A nanobody against a histidine phosphatase family protein from Roseibacillus

The most distinctive feature of this site is a glutamate: one negatively charged side chain on a target loop, with proline and leucine close by. A binder here has to satisfy that charge while also covering greasy ground. The target is a histidine phosphatase family protein from the bacterium Roseibacillus, and the binder is a nanobody, a single antibody domain that makes contact through three loops, CDR1, CDR2 and CDR3. All structures and all binding outcomes below were computed by a structure prediction model; none was measured in an assay.

Target sequence: MELFLVRHGKAEDIAPDRTDAGRRLTSKGWKQARAVGRLLVELGHSPDLVLSSPRERARETAAGILHAAALPEQPVVQEWLDFHLHPETVMAELAALPAELERVVLVGHEPSFSALVNWLLGAEAGYCEMKKAALAHFQLAPPSRQGALLKMLVPPRVLIG
Starting binder sequence: QVQLQESGGGLVQAGGSLRLSCAASEHWDIIRSMGWFRQAPGKEREFVAAIRLFDDSIYYADSVKGRFTISRDNAKRTQYLQMSSLKPEDTAVYYCAASFRRRVDPNSIDNLYWGQGTQVTVSS

In silico complex, binder last:
């Protein structure tokens, strides 16, 4: 499995409905999401599946990735990608996916995504930072901590500045 | 592994109607297409109908077009085949199929997940 972890793009501070869950991407956040999608296609990693947390900014980031990849579906929302993410739950969910879904994108949040990256590397917290729209790529053979190989970590500044 | 469960088959007179149902046990939100194939005794399994779940594009075999209607209910995680104006030639085992791939090729059975099948018998 090729796993791609994407922190949601830059979001507005205040949602139209004044909830955290309703906070939307800024214009820059949308440019970041599309740049991630283009990079995945250019690297030959057009996604088979894009999963998102239920937060609006994560769903919009996932939609921007899909659109830039010329993929017609909507993001699939997964509650286990929301706040309080558990790395063992993430690996169990990925292992349960149909095996033909080889390129899987997860859109989520900090601090959970940097914690997940550190956990996959066998490290404690504090060794990795994922800025908004940062991309981490792991090869999982199989979906497990012991099957994980970090392929790249790309900050958003590399994509669009 | 996704499990597909068909229901609604049975015996019906020519000109009658039946509604087949197929429920998916898991992964409904990531299934890209669902459909129906049928197999009469001594014949190869043939395509009947399909629906793409992300844009509702619908495809029918020529032999059933205008008589059969495929649909879905996301809340019930179920697809349906409404069969009308049934003919003795429609007698077959009907199989539910699902794909996690984006494209549906009616002539390809590769990478399909199958139900157990339900018998439809049309008497003259």
């Amino acid at each position: 499995m090729e796993l791609f972890l994407v922190r949601h793009g830059k979001a507005e501070d205040i949602a139209p409905d004044r909830t955290d869950a309703g906070r939307r991407l800024t214009s820059k956040g949308w440019k970041q999401a599309r740049a991630v999608g283009r990079l995945l296609v250019e690297l030959g990693h057009s996604p088979d599946l894009v999963l998102s947390s239920p937060r609006e900014r994560a769903r919009e980031t996932a939609a921007g990735i899909l659109h830039a990849a010329a993929l017609p579906e909507q993001p699939v929302v997964q509650e286990w990608l929301d706040f309080h993410l558990h790395p063992e739950t993430v690996m169990a969910e990925l292992a349960a996916l149909p095996a033909e879904l080889e390129r899987v994108v997860l859109v989520g949040h900090e601090p959970s995504f940097s914690a997940l990256v550190n956990w996959l590397l066998g490290a404690e917290a504090g060794y990795c930072e994922m800025k908004k729209a940062a991309l981490a790529h792991f090869q999982l053979a199989p979906p497990s901590r012991q099957g994980a190989l970090l392929k790249m970590l790309v900050p958003p500044r590399v994509l669009i500045g | 592994q996704v499990q597909l469960q068909e229901s609604g088959g049975g015996l019906v007179q020519a000109g009658g109607s039946l509604r087949l149902s197929c429920a998916a046990s898991e992964h409904w939100d990531i299934i890209r297409s669902m459909g129906w194939f049928r197999q009469a005794p001594g014949k190869e399994r043939e395509f009947v109908a399909a629906i793409r779940l992300f844009d509702d594009s619908i495809y029918y075999a020529d032999s059933v077009k205008g008589r059969f209607t495929i649909s879905r209910d996301n809340a019930k995680r179920t697809q349906y085949l409404q069969m009308s104006s049934l003919k003795p030639e429609d007698t077959a085992v009907y199989y539910c199929a699902a794909s996690f791939r984006r494209r549906v090729d009616p002539n390809s059975i590769d990478n399909l997940y199958w139900g157990q099948g339900t018998q439809v018998t049309v008497s003259s």

Residues are numbered sequentially along each chain as shown. The glutamate is the target's E73. In the starting model, two binder arginines formed salt bridges with it: R32 in CDR1 and R102 in CDR3. R32 also hydrogen-bonded to the backbone of the target's D48, and R102 to the backbones of P47 and D48. Binder F54, in CDR2, lay against the target's P72 and E73. Binder I30, in CDR1, filled a nonpolar patch made by the target's L49, V76 and P98. Nearby, binder H27 hydrogen-bonded to the backbone of A96 and rested on P98, binder F100 covered P98 and E100, and binder Y113 both hydrogen-bonded to and packed against E100. This design was the first reference.

1. Once R32K and R101D were introduced, the interaction between this binder and the target was predicted to weaken. Binder K32 kept both the hydrogen bond to the D48 backbone and the salt bridge with E73. At 101, in CDR3, the arginine had only grazed the target's E100, and the aspartate made no steady contact. Two negative charges repel, so an aspartate near E100 was plausibly unwelcome, though the pair was not separated. The reference stayed as it was.

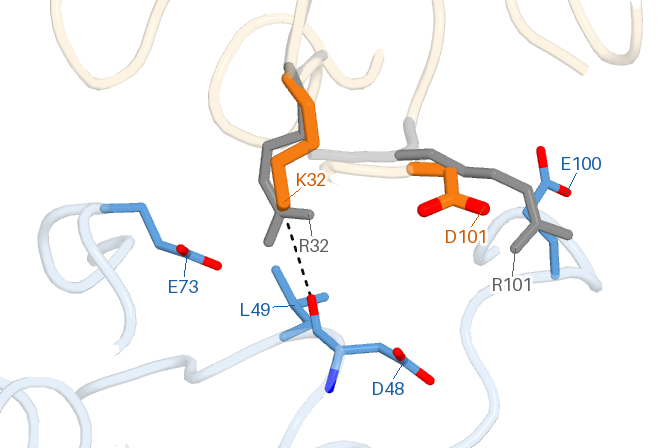
Close-up of R32K and R101D, with the old side chains gray, the new ones orange and the target's residues, including D48, E73 and E100, blue. Only one of the repeated predictions is pictured each time, with dashes for its possible hydrogen bonds; the text follows the consensus of the predictions, so the two can differ.

2. Introduced into this binder, I30Y together with Y113F was predicted to be a severe setback for binding. I30 had sat on the target's L49, V76 and P98, and Y113 had held E100. With both changed, the model no longer placed the binder with confidence, so no new contacts can be read. Phenylalanine lacks tyrosine's hydroxyl and could not have kept the hydrogen bond to E100, which may be part of the reason. The reference was retained.

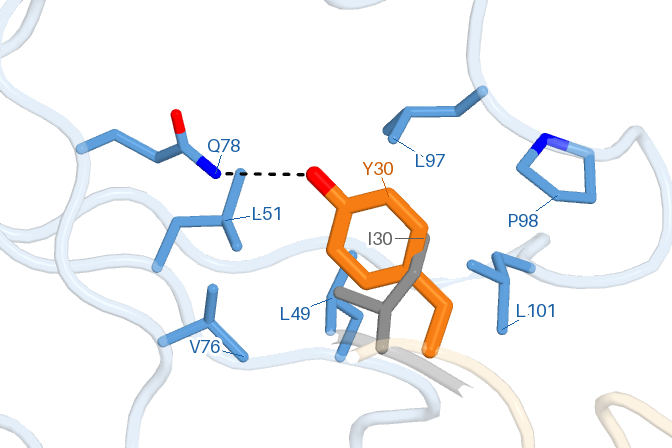
Close-up of I30Y beside the target's L49, V76 and P98.

3. The variant with R101L and R103S looked, by prediction, like a better binder than the reference. Binder L101 now packed against the target's E100, which the arginine had only brushed, while binder F100 lost its own contact with E100. Residue 103 touched nothing steadily before or after. Leucine gives up less water than arginine when it is covered, which may have helped, but the contacts were largely a trade and do not settle the matter. Both replacements were carried forward in the new reference.

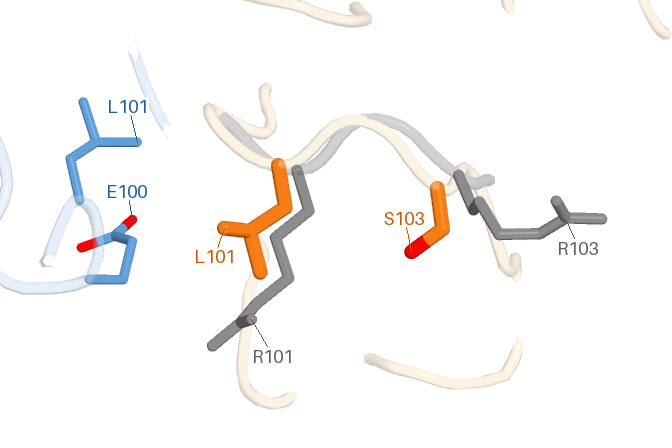
Close-up of R101L and R103S, with the target's E100 and L101.

4. The predicted verdict on F54L, L101F, R102T and Y113K was sharply reduced binding. These positions had supplied the packing on P72 and E73, the packing on E100, the salt bridge with E73 and the hydrogen bond to E100. The variant gave no trustworthy placement on the target. Threonine carries no charge, so it could not replace R102's salt bridge; that is a likely contributor, but four changes arrived together. The reference did not move.

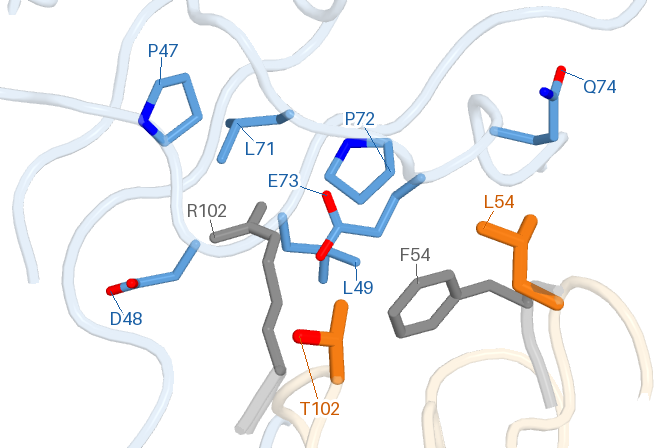
Close-up of R102T and F54L near the target's P47, D48, P72 and E73.

5. Once I30H, F100I, L101Y and Y113L were introduced, the interaction between this binder and the target was predicted to weaken greatly. In the reference, I30 lay on the target's L49 and V76, F100 on P98 and the target's own L101, and binder L101 and Y113 on E100. The modelled pose became unreliable. Histidine is more polar than isoleucine and probably fitted the nonpolar patch less well, though no single replacement can be blamed. The earlier reference remained.

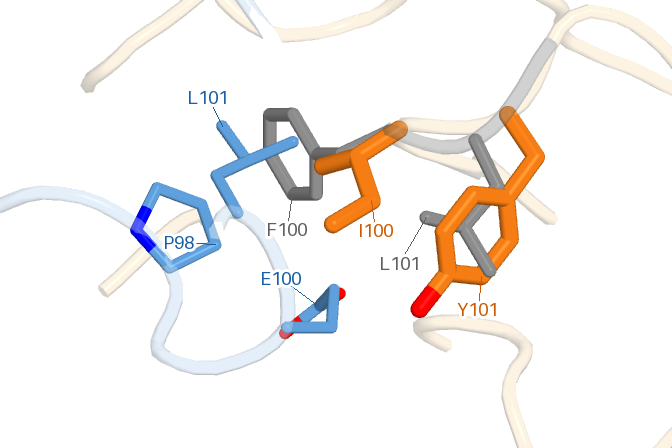
Close-up of L101Y and F100I near the target's P98, E100 and L101, with the variant laid onto the earlier design's pose.

6. Introduced into this binder, the set I30G, L101Y, R102Y and Y113D was predicted to be a large setback for binding. The set removed the isoleucine from its patch, the arginine from E73 and the tyrosine from E100, and the model could not dock the result convincingly. An aspartate facing E100 would set like charge against like, one plausible cause among several. Nothing was carried forward.

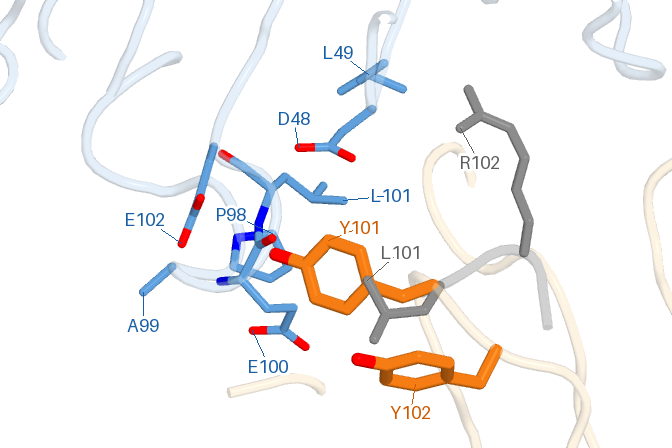
Close-up of R102Y and L101Y near the target's D48, P98 and E100, with the variant laid onto the earlier design's pose.

7. The variant with R32K and N107T looked, by prediction, like neither a better nor a worse binder than the reference. Binder K32 kept the hydrogen bond to the D48 backbone but lost the salt bridge with E73. Binder L101 gained a contact with D48 as R102 gave one up, and residue 107 made no steady contact in either form. R102 still paired with E73, which may be why losing one of two salt bridges cost so little. The reference kept R32 and N107.

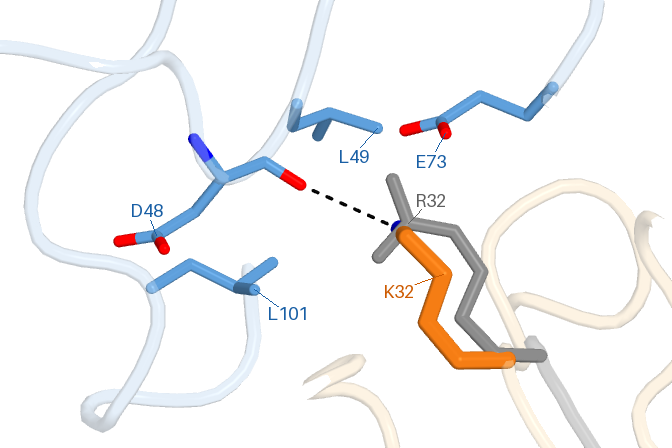
Close-up of R32K near the target's D48 and E73.

8. The predicted verdict on D29E, R32Y, F54Y and Y113W was strongly reduced binding. Here the pose could still be read. Binder W113 kept the hydrogen bond to E100 and added packing on P98, and Y54 lay on P72 and E73 just as F54 had. E29, like D29, only skimmed V76. The clear loss was at 32, where tyrosine gave up both the hydrogen bond to D48 and the salt bridge, merely grazing P72 and E73; H27 also came off P98. A neutral tyrosine cannot pair with E73's charge, a reasonable partial explanation. The reference was unchanged.

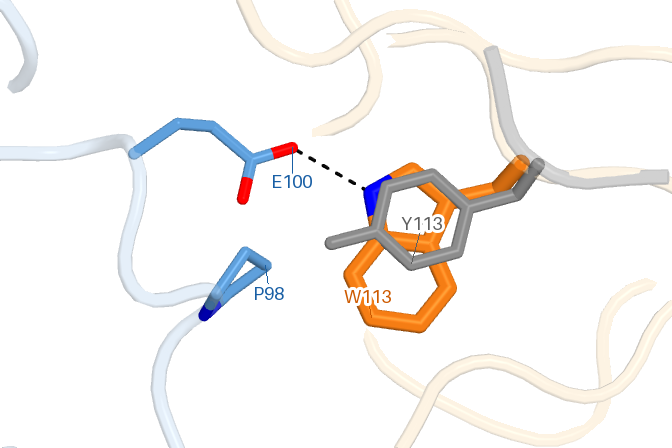
Close-up of Y113W near the target's P98 and E100.

9. Once I30V, F54Q, F100G and R102K were introduced, the interaction between this binder and the target was predicted to weaken severely. No dependable pose came back. Valine and lysine are conservative choices, one still greasy and the other still positive. Glycine is not: it has no side chain to cover P98 and the target's L101 as F100 did, so it is a fair suspect, though not a proven one. The reference held.

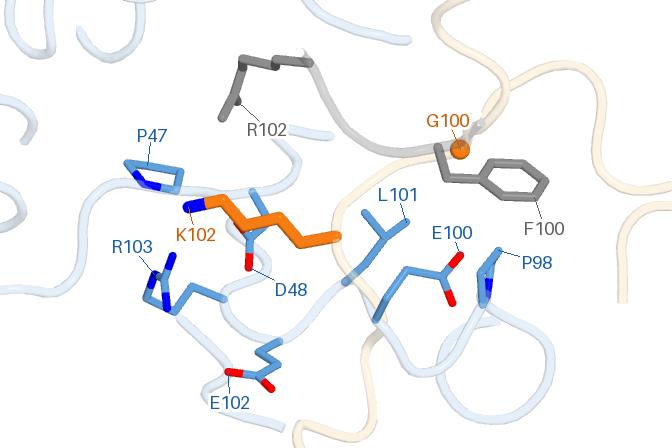
Close-up of R102K and F100G near the target's P47, D48, P98 and E100, with the variant laid onto the earlier design's pose.

10. Introduced into this binder, F54L with Y113M was predicted to be a major setback for binding. Only two contacting residues changed: F54 on P72 and E73, and Y113 on E100. Even so, the model lost its confident placement. Methionine has no hydroxyl, so the tyrosine's hydrogen bond to E100 had no ready substitute; this probably mattered, but F54L may have contributed. The reference stood.

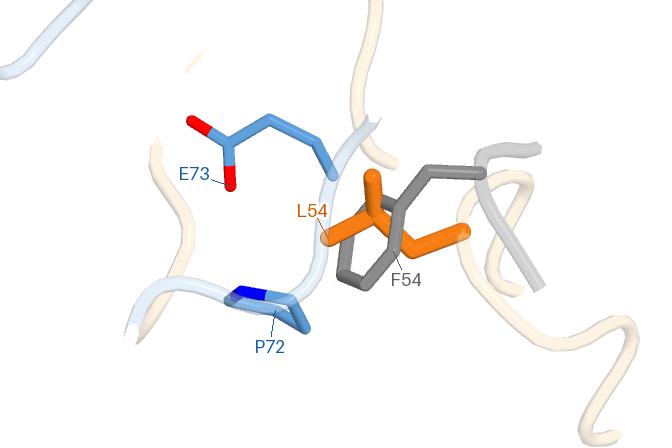
Close-up of F54L near the target's P72 and E73.

11. The variant with L101E and R102I looked, by prediction, like a far worse binder than the reference. L101 had packed on E100, and R102 had bridged to E73 while hydrogen-bonding to the backbones of P47 and D48. The new model offered no pose worth trusting. Together the edits added a negative charge near E100 and removed a positive one beside E73, both unfavorable on simple charge grounds. Neither was kept.

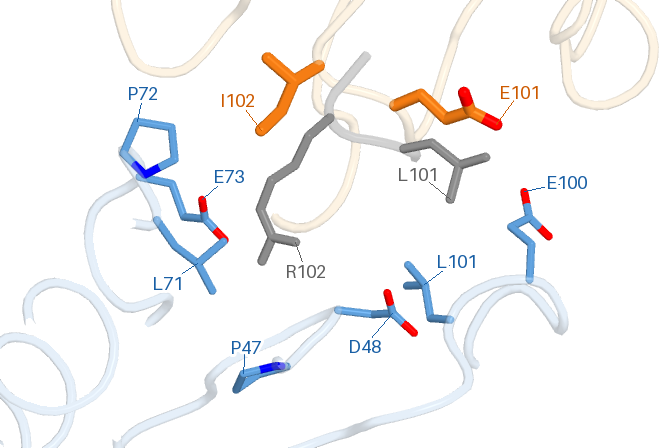
Close-up of R102I and L101E near the target's P47, D48, E73 and E100, with the variant laid onto the earlier design's pose.

12. The predicted verdict on R32K, M34L, F54S and V104T was improved binding. Binder K32 held the D48 backbone and packed on E73 without a salt bridge. S54 still touched P72 and E73, while R102 lost its hydrogen bond to the D48 backbone. Residues 34 and 104 made no steady contact before or after. Serine is smaller and more polar than phenylalanine, which may suit a charged neighbor like E73, but the gain cannot be assigned to any one edit. All four entered the new reference.

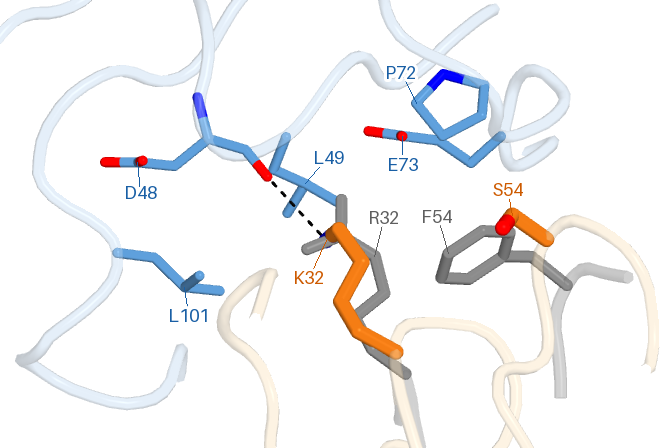
Close-up of R32K and F54S near the target's D48, P72 and E73.

13. Once D29P, K32R, S54F and Y113E were introduced, the interaction between this binder and the target was predicted to weaken drastically, with no credible pose. R32 and F54 had both served in earlier references, so suspicion leans toward the other two. A glutamate at 113 would face E100 with the same charge, while proline stiffens the backbone at 29. The variant did not separate them. The reference kept D29, K32, S54 and Y113.

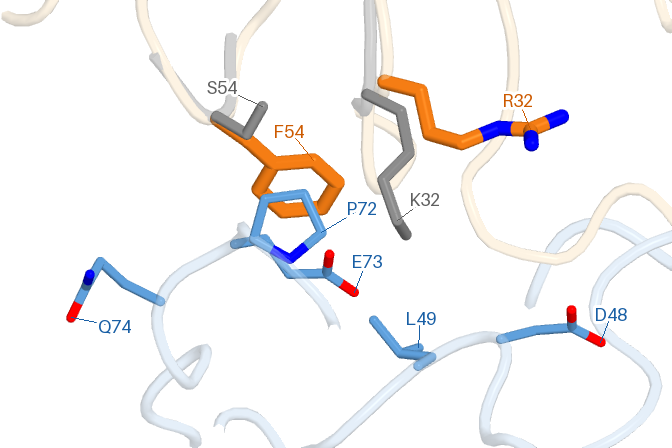
Close-up of S54F and K32R near the target's D48, P72 and E73, with the variant laid onto the earlier design's pose.

14. Introduced into this binder, I58T with N107T was predicted to be an improvement for binding. Neither residue, old or new, touched the target steadily. Elsewhere, R102 gained packing on E73 and S54 lost its own. These small shifts do not explain the gain, and the two edits were not tested apart. Both joined the reference.

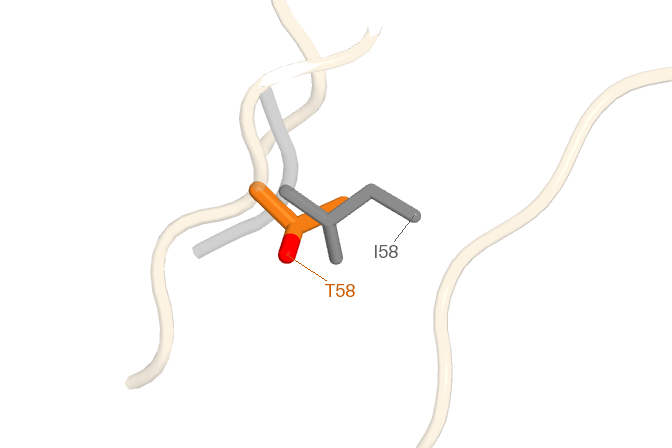
Close-up of I58T, with no target residue close enough to be drawn.

15. The variant with I30L and L101P looked, by prediction, like a far worse binder than the reference. I30 had rested on L49, V76 and P98, and L101 on E100; afterward the placement was no longer confident. Leucine is as greasy as isoleucine but differently branched, and proline restricts the loop's backbone, so either could have done harm. The reference was left unaltered.

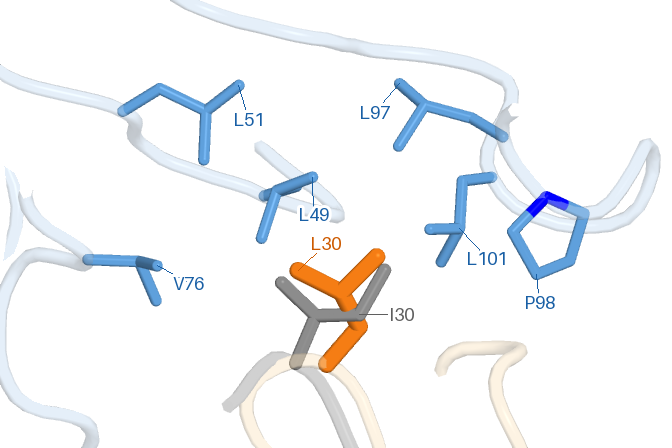
Close-up of I30L near the target's L49, V76 and P98.

The best design overall was therefore the reference set by variant 14. It carried R32K, M34L, F54S, I58T, R101L, R103S, V104T and N107T, and was predicted to bind far better than the start, with a confident interface.

Final binder sequence: QVQLQESGGGLVQAGGSLRLSCAASEHWDIIKSLGWFRQAPGKEREFVAAIRLSDDSTYYADSVKGRFTISRDNAKRTQYLQMSSLKPEDTAVYYCAASFLRSTDPTSIDNLYWGQGTQVTVSS

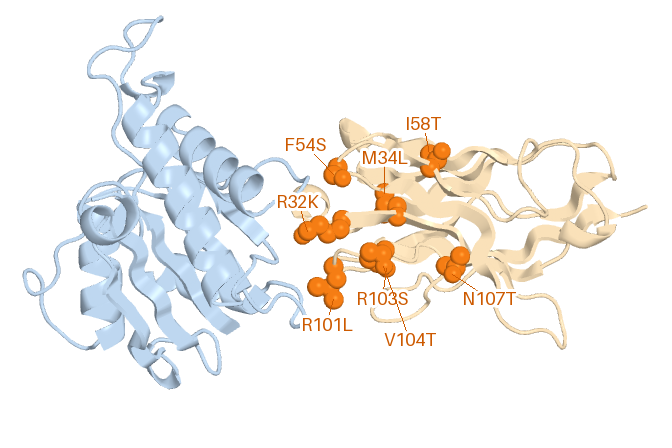
The whole final complex, with the target pale blue, the binder pale orange and the side chains that differ from the start shown as orange spheres.

What does this target want from a binder? The predictions favor a positive charge at binder 102, reaching E73 and the nearby loop backbone. Threonine, tyrosine, isoleucine and even lysine there all appeared in variants that fell far behind, always with other changes. At 32, arginine and lysine both served, whereas the variant with tyrosine did badly.

The predictions also favor isoleucine at 30, on L49, V76 and P98. Tyrosine, histidine, glycine, valine and leucine all came in losing sets, so greasiness alone may not be enough. Phenylalanine at 100 covers P98 and the target's L101; isoleucine and glycine there went with losses. H27, which holds the A96 backbone, was never changed.

Facing E100, the predictions favor tyrosine at 113 and leucine at 101. Every set that altered Y113 fared far worse, even the one whose tryptophan kept the hydrogen bond, so contacts alone do not explain its value. Acidic residues at either position are best avoided, since each one tried came with a predicted loss. Position 54 accepted serine in a winning set, so a large ring does not seem essential there.

Finally, changes away from the contacts can matter: I58T and N107T together were predicted to help without touching the target. Since most edits came in groups, the sound next step is to test them singly.